# Fitting a minibinder to a helical face of (p)ppGpp synthetase II

A surface that mixes leucines and methionines with glutamate, lysine and arginine poses a chemical problem: a binder must shield oily side chains from water without stranding the charges beside them. Here that surface belongs to a bacterial guanosine-3',5'-bis(diphosphate) 3'-pyrophosphohydrolase / GTP pyrophosphokinase, also called (p)ppGpp synthetase II.

Target sequence: MEHIEENLIEKSLQIALNAYAGQKDKAGKAYILHPLRLMAEMQTEEEMSVALLHDVIEDSDYTAQDLLGMGIPENIVKAVQLLSKVDGESYDDFIDRVLKNKLALKIKKADIEDNINVLRLNSLESKDLERVAKYHRAWQKLNNP

Starting minibinder, 63 residues: GEEEAKRELAEDLDEFADFVLRKAAKFPPKMRKIDIKLFIEAYKALLPEYDASKLENAYNATQ

Computed backbone of the complex, before any changes:
Amino acid sequence: MEHIEENLIEKSLQIALNAYAGQKDKAGKAYILHPLRLMAEMQTEEEMSVALLHDVIEDSDYTAQDLLGMGIPENIVKAVQLLSKVDGESYDDFIDRVLKNKLALKIKKADIEDNINVLRLNSLESKDLERVAKYHRAWQKLNNP
Amino acid sequence: GEEEAKRELAEDLDEFADFVLRKAAKFPPKMRKIDIKLFIEAYKALLPEYDASKLENAYNATQ
């Protein structure tokens, strides 16, 4: 009898759906659409998994240990941890940590590109412009290390 | 109301499905089939009554 196992991407999606359940983005859309857009831009299963999971530690009760215990590979969990900003860390220092890991870097570039897209917003306020300026500086740093 | 919110979500999912299918076409068939299956699962979790036939047709055509 053939043994059927849940593949990495399916497992990652199920974790993300649970982690982001009920959450909305700044435009009022289902938050899960954000990691799904990132996953759609990726080329490997590892990249897709990190894209799906990139906010689960920051935005839910999942820990790195939870992810490892569920069978998520160490390199993916490490990238997700690097993508999770630590309390008290400057955004600049956070980006510096991300720069040191190729997988985290690729996801963070896509994450910034998605977040800077103001066309999805119903209106543009001064705080949105401040956020765009922050993302632009980060994007420049990620592309010109 | 609730029915209007569901209709708006369904419209968002339809628009995103077209984007997903165009991107998926750039992957090898096996990866494309996995991607489409995962999006069908996600869409049904978000809106159980969603008509996923567009994605289901693309999934079945990937061989």

All structures and binding changes are computed from modelled interfaces, not measured. Each mutant is made from the running best, initially the starting design, and compared with it. Residues belong to the binder unless marked as the target's.

## Along the two helices and their loop

Met31Gln/Ala45Tyr changes two helix 2 residues whose contacts are unknown, because the starting design cannot be reliably placed on the target. Which better describes this mutant: a stronger predicted binder than the running best, or a weaker one?

Prediction: Neither; it is expected to bind about equally, and is set aside. Gln31 grazes target Met42, Gln43 and Met48, while Tyr45 rests against target Leu17 and hydrogen-bonds to target Asn18. Plausible contacts need not add up to a gain.

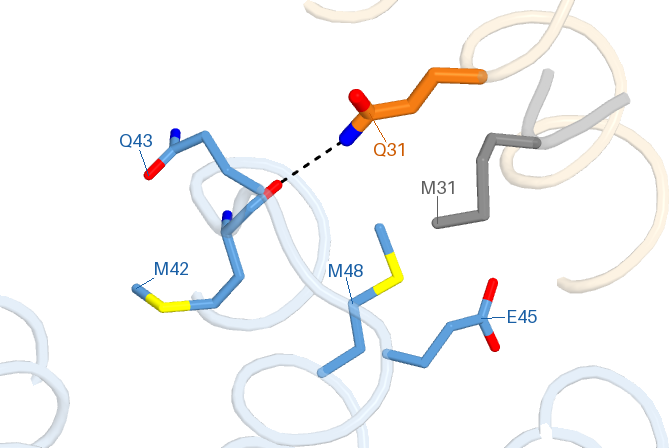
Met31Gln near target Met42, Gln43, Glu45 and Met48, with the old side chain gray, the new one orange and target residues blue. The close-ups each come from a single predicted structure, whose polar contacts are dashed; only those that persist from model to model count as bonds in the text.

Ile34Leu moves a methyl branch on a helix 2 residue with no established partners. What is the expected consequence for target engagement?

Prediction: Probably no change, so Ile34 stays. The binder's placement remains uncertain, which limits what this conservative swap can teach.

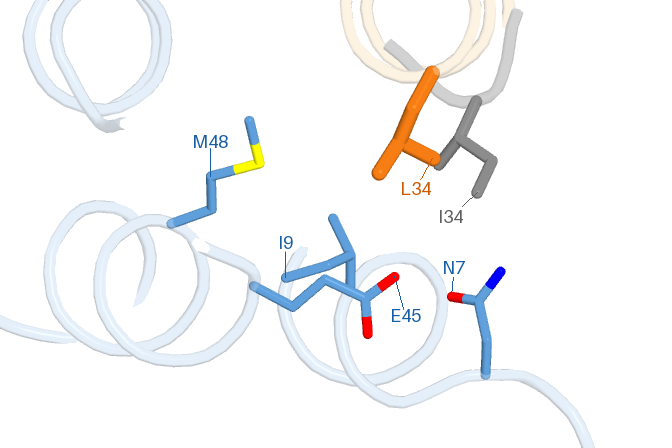
Ile34Leu with target Asn7, Ile9, Glu45 and Met48.

Leu9Ala shortens a helix 1 side chain whose contacts are likewise unknown. Would the modelled binder bind better or worse?

Prediction: Worse, in the model, and Leu9 stays. There is no dependable arrangement of the complex to explain why.

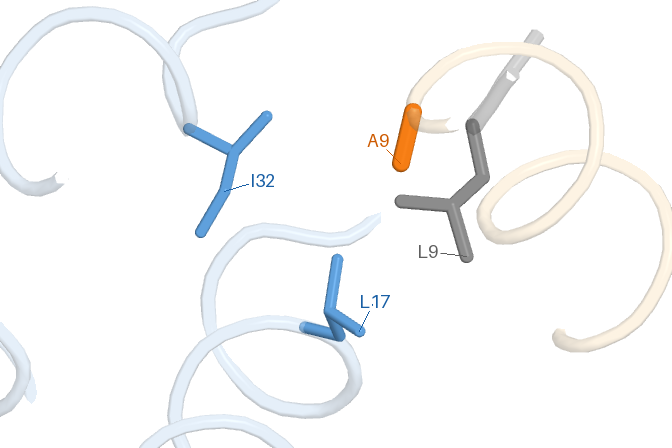
Leu9Ala with target Leu17 and Ile32, the old binder overlaid on the new pose.

Phe27Val/Ala45Trp removes an aromatic side chain from the loop and adds one to helix 2, at positions without known contacts. Is it true that predicted binding would be unaffected?

Prediction: Yes, essentially, and neither mutation is kept. The complex is still poorly defined, and the two changes could be individually neutral or could cancel.

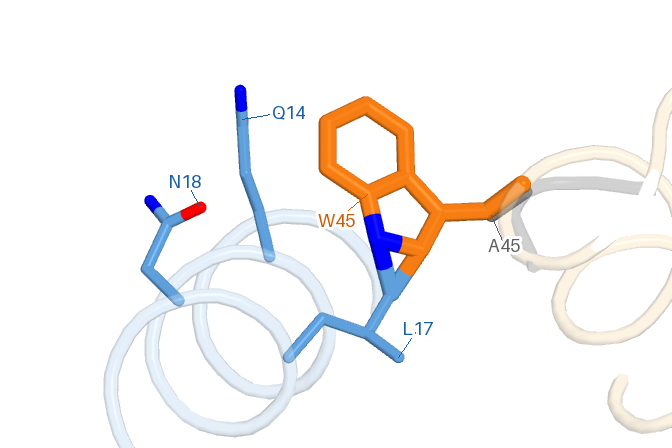
Ala45Trp with target Gln14, Leu17 and Asn18, the old binder overlaid on the new pose.

## The middle of helix 2

Glu41Lys reverses the charge of a residue whose partners are undetermined. Is this mutant expected to bind more tightly than the running best?

Prediction: No, computed binding is essentially unchanged, and Glu41 stays. Lys41 only brushes target Glu10 and Leu13, perhaps too lightly for the opposite charges to help.

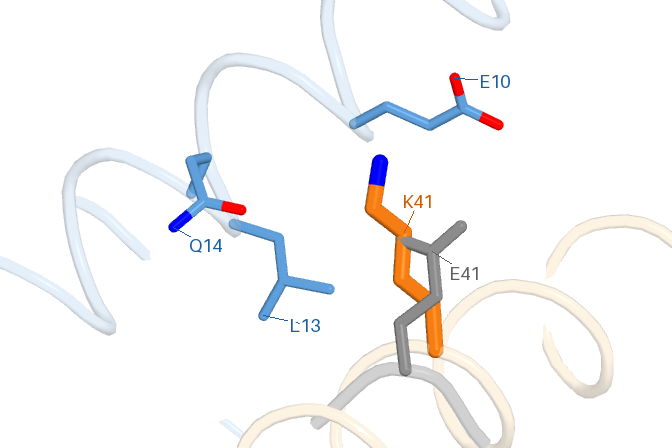
Glu41Lys with target Glu10, Leu13 and Gln14.

Leu38Met replaces a branched side chain, also without assigned contacts, with a longer, flexible one. Does it cost anything in predicted binding?

Prediction: No, modelled binding improves, and this mutant becomes the running best. Met38 settles against target Ile9, Glu10, Leu13 and Met39 in a complex that is now defined. Its reach and flexibility probably suit this largely nonpolar patch better than leucine's fork does.

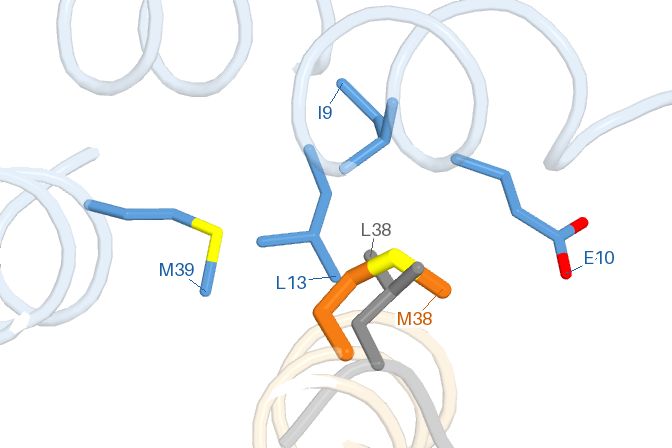
Leu38Met with target Ile9, Glu10, Leu13 and Met39.

Lys37Ser removes a positive side chain that lightly touches target Glu10. Is the result a stronger or a weaker predicted binder?

Prediction: A weaker one in the model, so Lys37 stays. The binder's position becomes uncertain again. Attraction to this acidic region may help steady this particular design, though so slight a contact does not establish the cause.

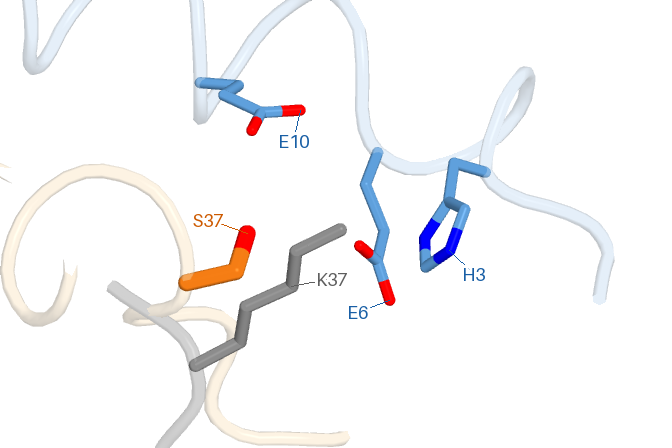
Lys37Ser with target His3, Glu6 and Glu10, the mutant overlaid on the earlier pose.

Phe39Thr puts a small polar residue in place of a ring lying against target Leu36, Met39 and Ala40. What should happen to target engagement?

Prediction: Much stronger engagement is expected, and the mutation is carried forward. Thr39 makes no consistent target contact, and packing is lost between Met31 and target Thr44 and between Ala42 and target Leu36. The contacts alone do not explain the gain; possibly the ring was too bulky to let the helices seat well.

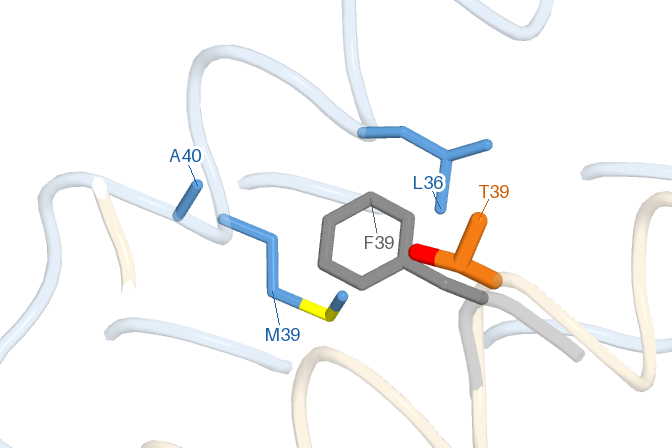
Phe39Thr with target Leu36, Met39 and Ala40.

Glu41Ile removes a negative charge close to the similarly charged target Glu10. Would predicted binding be better or worse?

Prediction: Neither, it should be similar, and Glu41 stays. Ile41 lies against target Glu10 and Leu13. Since neither reversing nor removing the charge helps, the repulsion is probably minor.

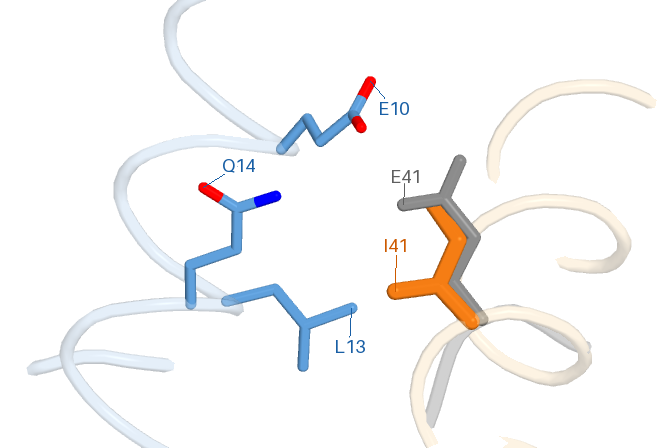
Glu41Ile with target Glu10, Leu13 and Gln14.

## Around the hydrophobic patch

Phe19Ser/Asp35Met alters both helices: Phe19 in helix 1 leans on target Arg37, and Asp35 in helix 2 on target Ala40. Is it true that modelled binding would be unaffected?

Prediction: No, binding is expected to drop, and the pair is discarded. Ser19 has no lasting target contact, while Met35 meets target Ala40 and Met48. Met31 gains target Thr44 and Glu45, and Ala42 gains target Leu36, but Phe16, Phe27 and Ile34 lose target Leu33, Glu41 and Met48, respectively. Losing the ring against arginine may be the cost, although neither mutation is tested alone.

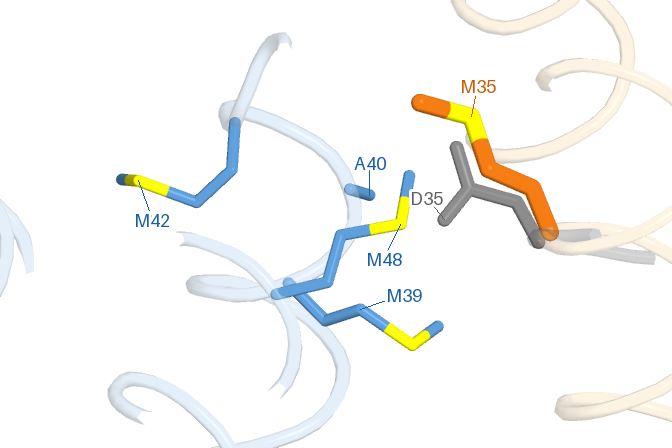
Asp35Met with target Met39, Ala40, Met42 and Met48.

Lys37Gly deletes a side chain that has no persistent target contact in the running best. Is this mutant expected to bind more tightly?

Prediction: No, computed binding is about the same, and Lys37 is retained. Gly37 just skims target Met1. Serine fared worse here before Phe39Thr was present, so the improved design may depend less on the lysine.

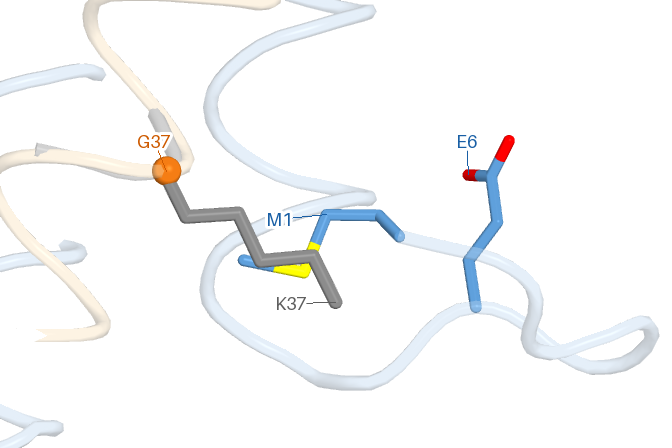
Lys37Gly with target Met1 and Glu6.

Ala42Leu enlarges a helix 2 residue in glancing contact with target Leu13, Leu17 and Leu36. Does it cost anything in modelled binding?

Prediction: Yes, the predicted loss is large, and Ala42 stays. The mutant cannot be placed reliably. Leucine matches these neighbours chemically, but the helices probably approach so closely that there is room for little more than a methyl group.

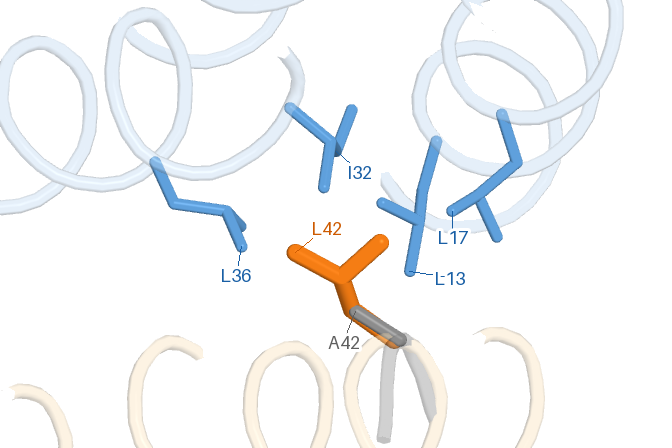
Ala42Leu with target Leu13, Leu17, Ile32 and Leu36, the mutant overlaid on the earlier pose.

Ile34Glu introduces a carboxylate where isoleucine nestles against target Ile9 and Met48. Which describes the mutant: a stronger predicted binder or a weaker one?

Prediction: A far weaker one in the model, so Ile34 stays. The complex loses its defined arrangement. Glutamate probably pays to shed water on this oily patch, and nearby target glutamates may repel it; leucine, tolerated earlier, faces neither problem.

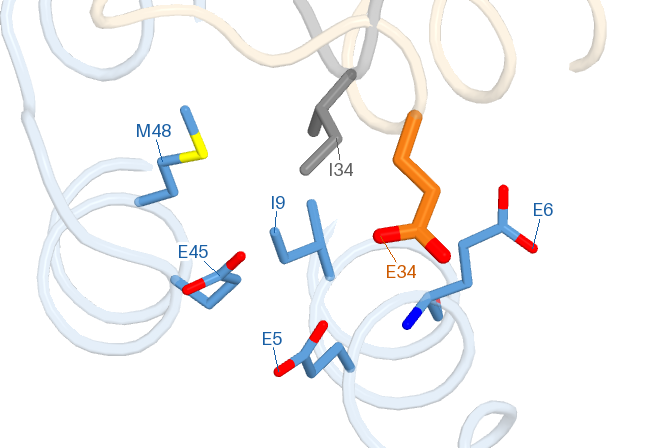
Ile34Glu with target Glu5, Glu6, Ile9, Glu45 and Met48, the mutant overlaid on the earlier pose.

## Helix 1 and the interface margins

Phe16Leu trims a helix 1 residue that contacts target Leu33, Leu36 and Arg37. What consequence is expected for target engagement?

Prediction: Stronger engagement is computed, and the mutation joins the running best. Leu16 keeps target Leu36 and Arg37, while Asp12, Phe19 and Met31 gain target Leu33, Ala40 and Thr44, respectively. The smaller hydrophobic residue may let the surrounding surfaces close together.

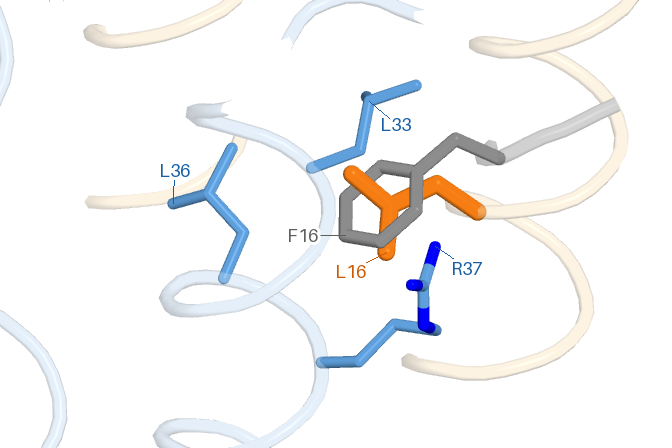
Phe16Leu with target Leu33, Leu36 and Arg37.

Tyr43Phe removes a hydroxyl from a helix 2 residue with no regular target partner. Would the modelled binder bind better or worse?

Prediction: Better, by the computation, and the mutation is kept. Phe43 also lacks a regular partner, so target contacts do not explain the result. An effect on the binder's own packing is possible.

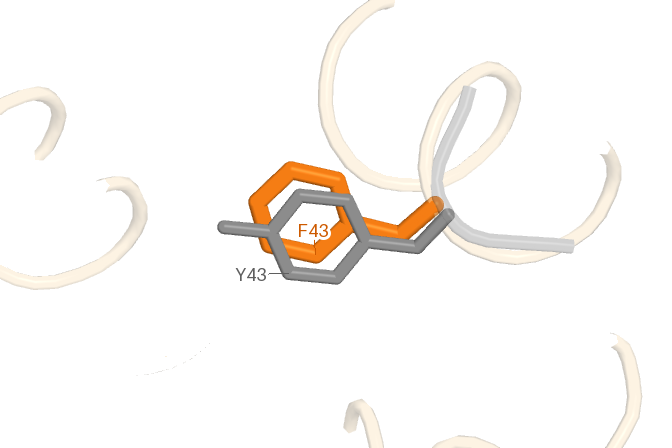
Tyr43Phe, with no target residue close enough to draw.

Phe27Leu/Asp35Leu replaces a loop ring touching target Glu41, Met42 and Gln43, and an acid touching target Ala40 and Met48. Is it true that predicted binding would be unaffected?

Prediction: No, binding is expected to rise, and both mutations are carried forward. Leu27 retains target Gln43, and Leu35 sits against target Met39 and Ala40. Removing a charge from a nonpolar surface plausibly helps, but the credit belongs to the pair: Asp35Met also removed that charge, and fared worse alongside Phe19Ser.

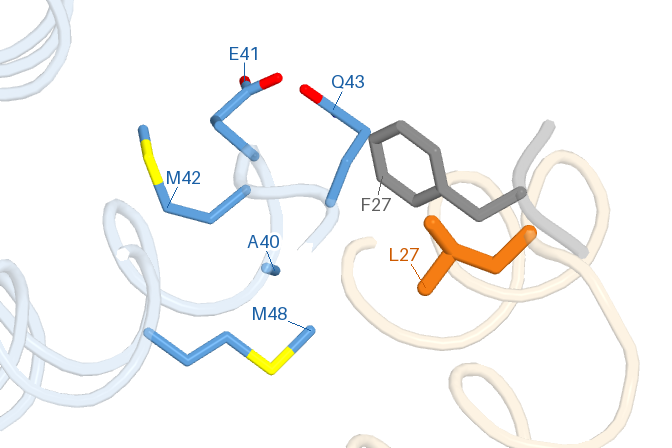
Phe27Leu with target Ala40, Glu41, Met42, Gln43 and Met48.

Met31Leu puts a branched side chain where methionine lies along target Thr44, Glu45 and Met48. Is this mutant expected to bind more tightly?

Prediction: No, modelled binding is essentially unchanged, and Met31 stays. Leu31 holds the same partners, suggesting that either hydrophobic shape fits. Ile34 gains target Ile9, while Leu27 loses target Gln43 and Leu46 loses target Leu17.

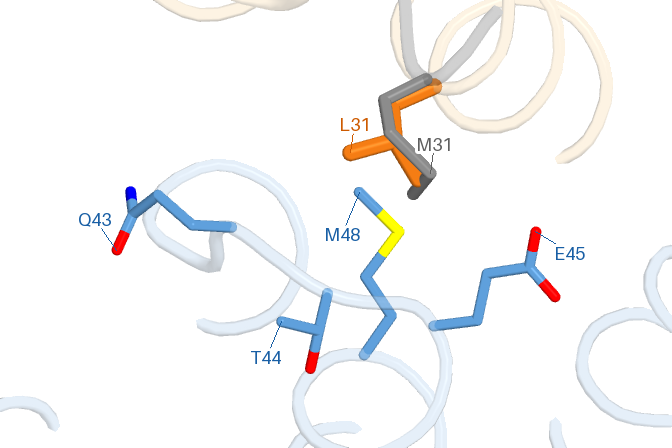
Met31Leu with target Gln43, Thr44, Glu45 and Met48.

## The whole interface

The overall best carries Phe16Leu/Phe27Leu/Asp35Leu/Leu38Met/Phe39Thr/Tyr43Phe. It ranks far above the start, and its interface is predicted with confidence.

Final sequence: GEEEAKRELAEDLDELADFVLRKAAKLPPKMRKILIKMTIEAFKALLPEYDASKLENAYNATQ

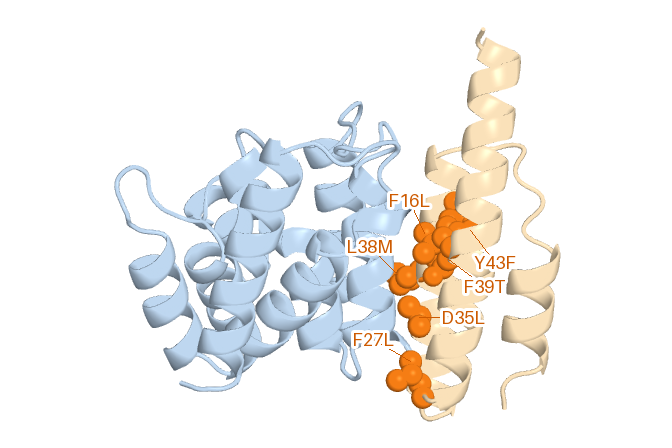
The final complex, with the target pale blue, the binder pale orange and side chains that differ from the start as orange spheres.

The predictions favor a hydrophobic stripe of carefully sized side chains along helix 2. Flexible Met38 meets target Ile9, Glu10 and Met39; Leu35, favored together with loop Leu27, covers target Met39 and Ala40; and small Ala42 fits against target Leu13 and Leu36. Position 31 accepts methionine or leucine, and position 34 is best kept nonpolar. Ala45 and Leu46 extend the stripe to target Leu17.

On helix 1, they favor leucine over phenylalanine at 16, and tentatively support keeping Phe19 against target Arg37, Ala40 and Glu41. Modelled salt bridges join Asp12 to target Lys29, Lys23 to target Glu41, and Lys37 to target Glu6, although none is tested in the final design. Away from direct contact, threonine is preferred at 39 and phenylalanine at 43, while charge at binder position 41 seems to matter little.

Above all, the predictions favor avoiding a bulky ring at 39, a large side chain at 42 and a negative charge at 34.